The starting design was a 90-residue helical minibinder set against a MaoC-like domain-containing protein from Pseudomonadota. All structures and effects on binding described here were computed, not measured.

Target sequence: MSAIEMAFAESQKAIGREIGLSDWVLLNQARIDAFAAATLDRQWIHTAPEKAANTAFGGTIAHGFLTLSLAAHFAQTALPPSKGAVMSVNYGFDRIRFLAPVRSGARIRGRFILEQAVKRKPLELLRTYALSIEIEGMQTPAVKATWLGLTIFDD

Starting design: SDEEFQKRINKLFRLLEEIVEGYFSELKEGKKDEEDEDNKKKAKEVEEILEDLYPLFMQAVDIIAEGKATPETEKAAKKLVKELKEVLSN

Backbone model:
């Protein structure tokens, strides 16, 4: 059985199941400030702790895009590698929803449920994940997303 | 005043957070897991309310930053509190 056929068969058995849970990642102010600088999104709610302390958030919050951007790290550390794969591509998202603010100093992690796997071409396996980005100590997720990962195989 | 409006908005959004966290905490502890399909339906409805709620949190921050109070934001948030309580009481 080819590497892609084995990966496809393994994925089909896992449909609907949680297939990965990453370690916690700290979103401290230094990381938020670095992202603000990198993206030029320096809004005060992310970068000015004294001003943000007076808001409903009680302090600064991470950019929604910063929280989302950690999806690749969560996937790399939580999802099993596909044997025989030569490349993995972040193909895109069908849906992203931001549901809760992530306060500076919080820890977040990614939880992956496999929703679909298809061989879209002879050497390409497209997987659809339900990604939930969780906040330590909270039940409300920060992000819910449908994430598309494309794995490319070598014959 | 803007400070009093801000305090009402902060209190309202903290209340919303408490209601949602309380529901999911009870679900995780198994207190709400008895009728699985009913809890799945409620969880979906709560997530839909959160999709409306999060923009209101961000809008409230913008209102404060611009120094402009708007009754429409508070009214919308109060409506979501009512909807959430109704979903969770059934």

The binder lay with its first two helices across a surface made mostly of loops. On helix 1, N10 hydrogen-bonded to the backbone of target N54 and A56, and E17 formed a salt bridge with target R103. Binder E21 hydrogen-bonded to target Q139 and T140, while F24 rested against target Q139. On helix 2, E47 paired with target K144, and E51 with target R95 and R97. Binder L50, Y54, F57, M58, V61 and A65 formed a largely hydrophobic stripe over a patch that included target W44, I45, F57 and F98 to P101.

## Design 1: N10H, E21H, E47W

The predicted effect of N10H, E21H and E47W on binding was negative relative to the starting design, the first incumbent. The variant could not be placed reliably, so its contacts were unknown. The mutations may have disturbed the hydrogen bonds of N10 and E21, and tryptophan could not reproduce the salt bridge from E47 to target K144.

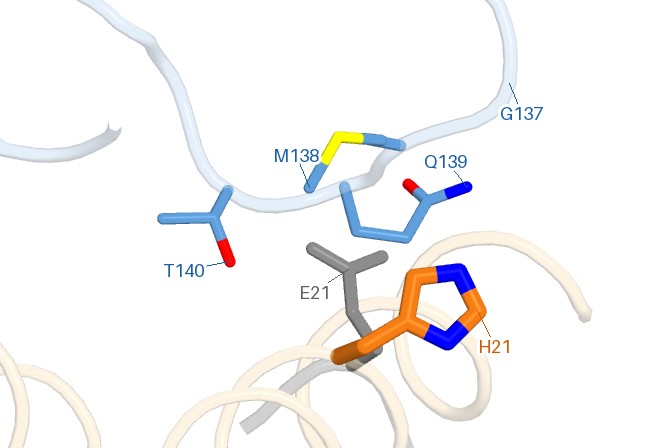
E21H overlaid on the earlier pose near target G137, M138, Q139 and T140, with the old side chain gray, the new one orange and target residues blue. These views use one predicted model apiece and draw its polar contacts as dashes; some don't hold up in repeat predictions, and the text doesn't count them.

## Design 2: F13V, E47A

After F13V and E47A, the modelled interface was less stable. F13 had only grazed target A56, whereas E47 had paired with target K144. No dependable pose emerged, and the loss of that charge pair, although a plausible cause, could not be separated from the loss of the aromatic ring.

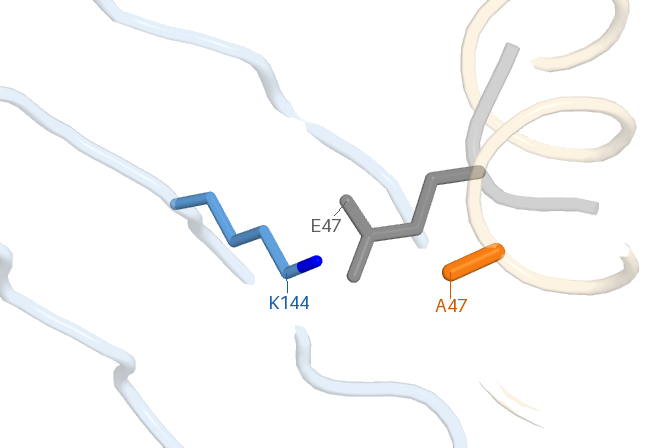
E47A beside target K144.

## Design 3: E17M, F24Q, Y54I

Edited by E17M, F24Q and Y54I, the binder was predicted to bind less strongly. It gave up the carboxylate facing target R103, the ring against target Q139 and the tyrosine spanning target F98 to P101. Its placement was uncertain, but a compact, branched isoleucine would probably cover less of that stretch.

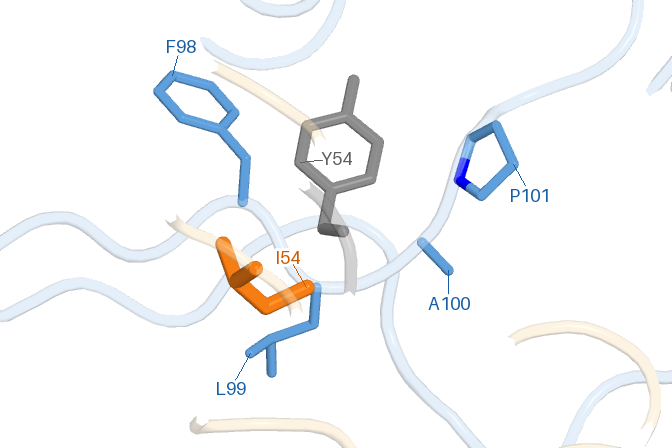
Y54I beside target F98, L99, A100 and P101.

## Design 4: E17I, E21V, Y54M

With E17I, E21V and Y54M applied, predicted binding was reduced. The complex was too uncertain to yield contacts. Aliphatic side chains at binder positions 17 and 21 could supply neither the salt bridge nor the hydrogen bonds of the glutamates, and methionine may have been a poor substitute for the flat ring of Y54.

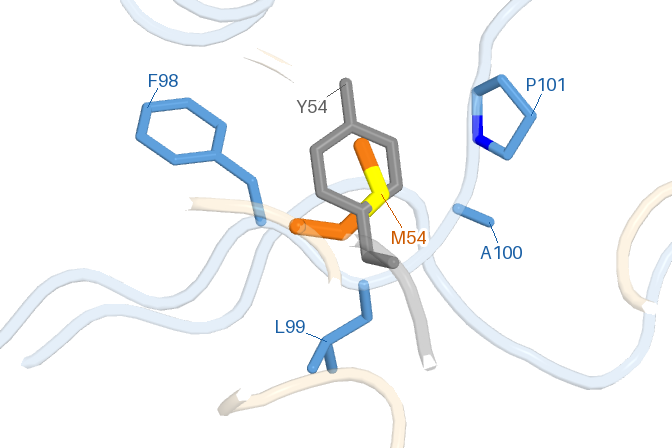
Y54M beside target F98, L99, A100 and P101.

## Design 5: F24Y, V46L, A69S

The computed effect of F24Y, V46L and A69S on binding was strongly positive, and all three were carried forward in a new incumbent. Where F24 had met only target Q139, Y24 lay along target Q139, T140 and P141 and hydrogen-bonded to target K144. Tyrosine plausibly suited this site by offering a ring to the loop and a hydroxyl to the lysine. Binder positions 46 and 69 made no lasting target contact before or after, although indirect contributions could not be excluded.

The pose also moved. Binder V20 gained contact with target T140, binder K28 a hydrogen bond to target Q139, and binder F57 contact with target A100. In exchange, E47 lost its salt bridge to target K144, E51 its packing against target R97, and Y54 its contact with target F98.

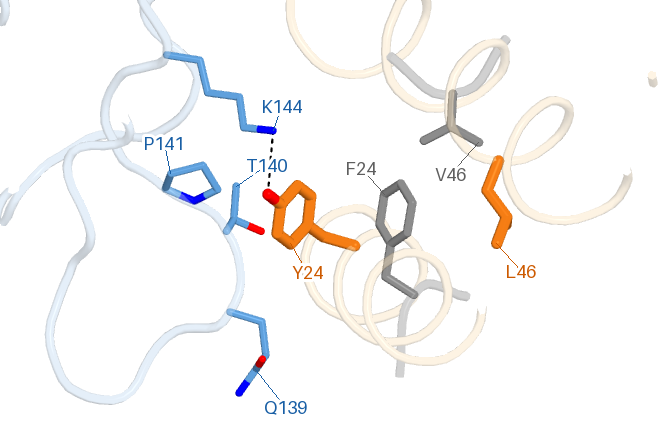
F24Y and V46L with target Q139, T140, P141 and K144, the old binder overlaid on the new pose.

## Design 6: E21L, K28E, V61N

The modelled interface after E21L, K28E and V61N was far less stable than the incumbent's. E21 and K28 had both hydrogen-bonded to target Q139, and V61 had nestled against target F57 and P101. No trustworthy pose was obtained. Removing polar bonds at one end while placing an amide in a hydrophobic patch at the other may have weakened both regions.

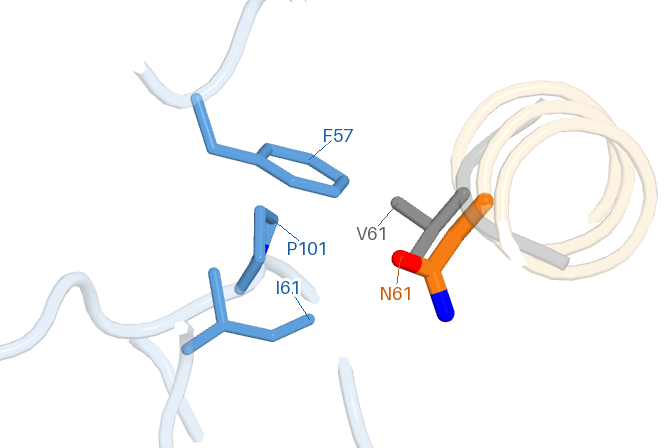
V61N overlaid on the earlier pose near target F57, I61 and P101.

## Design 7: E17D, F57L, L80I

The binder carrying E17D, F57L and L80I was expected to bind less strongly. D17 kept its charge but only skimmed target R103 and M138, suggesting that the salt bridge needed the reach of glutamate. Binder F57 had lain against target A100 and P101, whereas the smaller leucine merely brushed target L99 and A100. Binder position 80, on helix 3, stayed out of the interface.

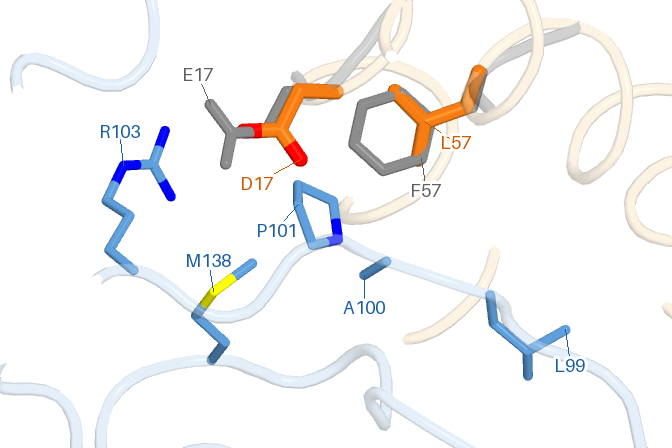
Binder mutations F57L and E17D with target L99, A100, P101, R103 and M138.

## Design 8: E17R, E51S, A65L

With E17R, E51S and A65L, computed binding was greatly reduced. No clear binding mode was found, but each mutation carried a plausible cost. R17 brought a positive charge toward target R103, and S51 could not form the salt bridges to target R95 and R97. Leucine may have crowded the site where A65 had touched target I45 and hydrogen-bonded through its backbone to target W44.

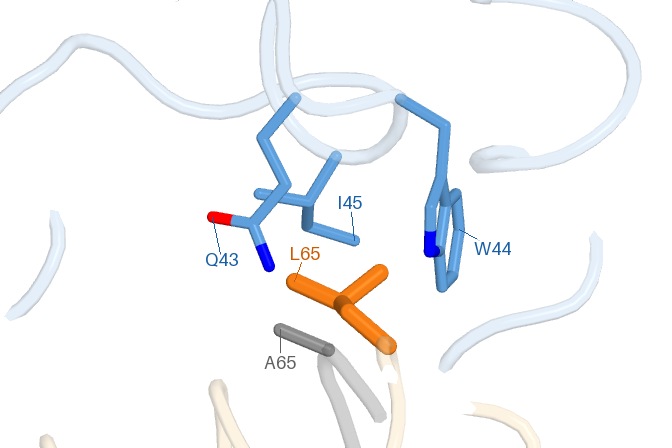
A65L overlaid on the earlier pose near target Q43, W44 and I45.

## Design 9: N10V, E51Q

The predicted effect of N10V and E51Q was strongly negative. Valine lacked the amide with which N10 had bonded to the backbone of target N54 and A56. Glutamine preserved the size of E51 but not the charge that complemented target R95 and R97. The pose was unresolved, and either loss could have been responsible.

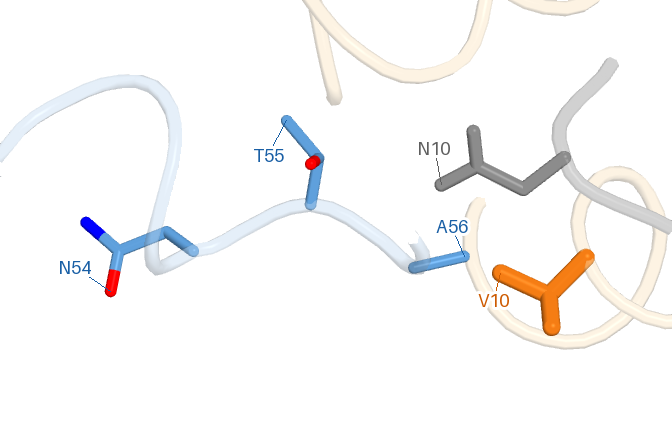
N10V beside target N54, T55 and A56.

## Design 10: S25A, E37P

After S25A and E37P, the modelled interface was more stable, and this design became the incumbent. S25 had scarcely reached target Q139, whereas A25 packed against it. Alanine also favors helices more than serine does and may have steadied this part of helix 1. Binder position 37 had no persistent target contact as either residue, so any contribution from proline was presumably indirect.

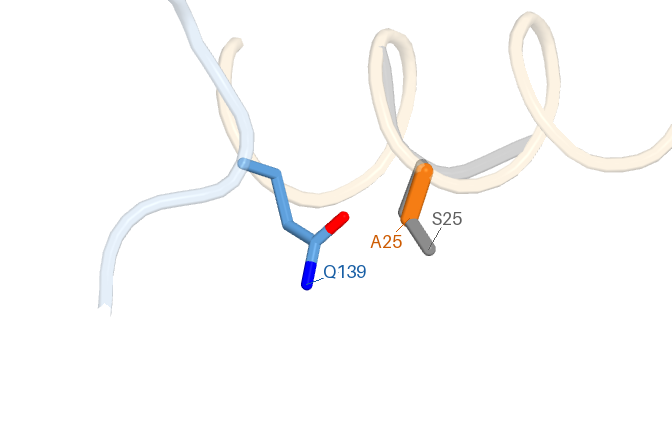
S25A beside target Q139.

## Design 11: F13M, R14M, Y24F

Edited by F13M, R14M and Y24F, the binder was predicted to bind far less strongly. In the incumbent, F13 had sat against target A56, F57 and P101, and R14 against target A56. Reverting Y24 removed the hydroxyl available to target K144. The result was consistent with a role for that hydrogen bond, but three mutations and an indeterminate pose left the cause open.

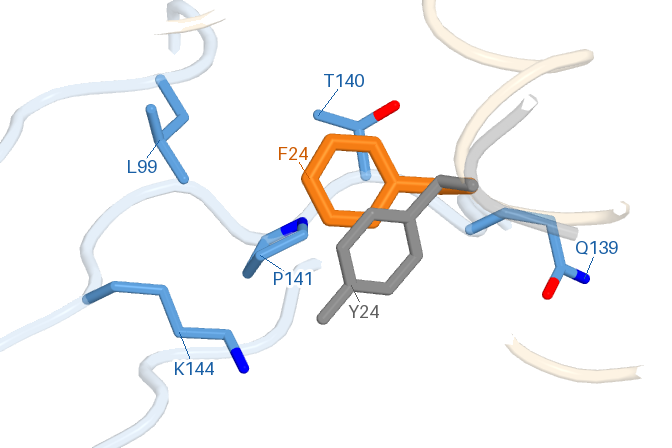
Y24F beside target L99, Q139, T140, P141 and K144.

## Design 12: R14L, V20I

With R14L and V20I applied, predicted binding fell sharply. L14 did not maintain the contact of R14 with target A56, and I20 only grazed target T140, against which valine had packed. Greater hydrophobicity thus brought less contact at both positions, suggesting that side-chain shape mattered more.

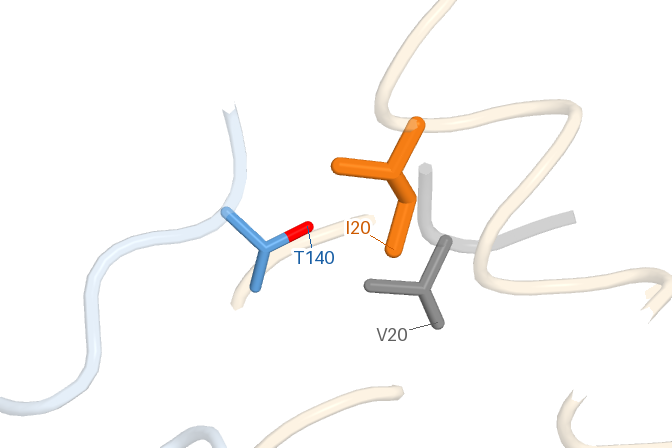
V20I near target T140, the old binder overlaid on the new pose.

## Design 13: R14L, E34M, F57L

The computed effect of R14L, E34M and F57L was strongly negative. L14 made only marginal contact with target A56, and L57 lost the packing of phenylalanine against target A100 and P101. Binder loop position 34 remained outside the interface. The binder shifted, bringing L50 against target L99 and T140 but separating F13 from target P101 and breaking the bond from Y24 to target K144.

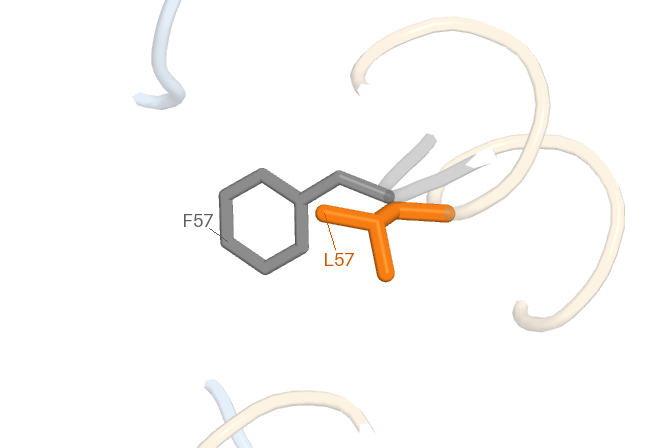
Binder mutation F57L, the old binder overlaid on the new pose, with no target residue close enough to draw.

## Design 14: V20I, A60T

The modelled interface after V20I and A60T was far less stable. I20 again made only slight contact with target T140, and binder position 60 held no steady contact either way. In the altered pose, E47 and L50 gained packing, but N10 lost its hydrogen bond to target A56 and F13 its contact there. The extra bulk of either mutation may have displaced helix 1.

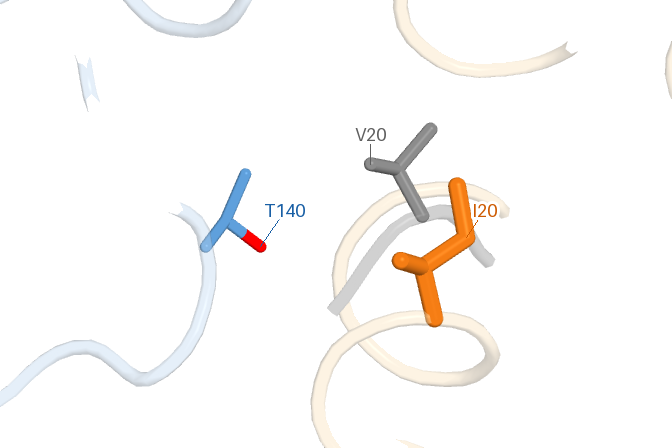
V20I beside target T140.

## Design 15: E34M, I63L

The binder carrying E34M and I63L was expected to bind far less strongly. Neither position engaged the target steadily before or after, so their contacts did not explain the result. The pose nevertheless changed. Binder Q6 gained a hydrogen bond to target N54 and E47 regained its salt bridge, while F13 came away from target A56, F57 and P101.

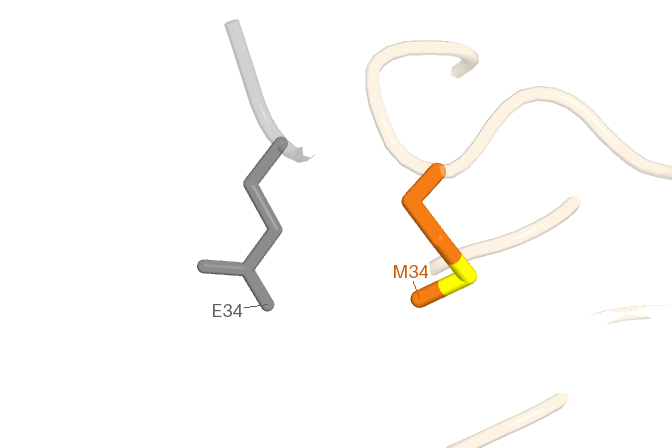
E34M, the old binder overlaid on the new pose, with no target residue close enough to draw.

## Final design and target preferences

The best design overall was design 10, which carried F24Y, S25A, E37P, V46L and A69S. It was predicted to bind far better than the starting design, and its interface was modelled with confidence.

Final sequence: SDEEFQKRINKLFRLLEEIVEGYYAELKEGKKDEEDPDNKKKAKELEEILEDLYPLFMQAVDIIAEGKSTPETEKAAKKLVKELKEVLSN

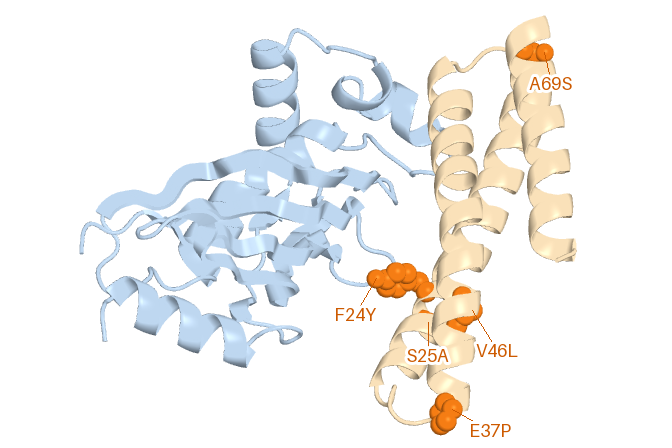
The final complex, with the target pale blue, the binder pale orange and side chains that differ from the start as orange spheres.

The predictions favored a close fit to the target loop from M138 to P141: valine at binder position 20, a hydrogen-bonding glutamate at 21, alanine at 25, lysine at 28, and a tyrosine at 24 that also reached target K144. They favored glutamates at 17 and 51 opposite the target's arginines, and N10 and R14 beside target A56. The hydrophobic patch was covered by aromatic binder residues F13, Y54 and F57, together with M58, V61, I64 and a small A65.

The predictions disfavored designs that shortened, neutralized or reversed the interface glutamates, replaced the aromatic rings or N10, put leucine at 14, made 61 polar, or enlarged 20 or 65. Even mutations outside the interface could unsettle the modelled pose. Because every design combined mutations, these preferences for individual positions remained inferences.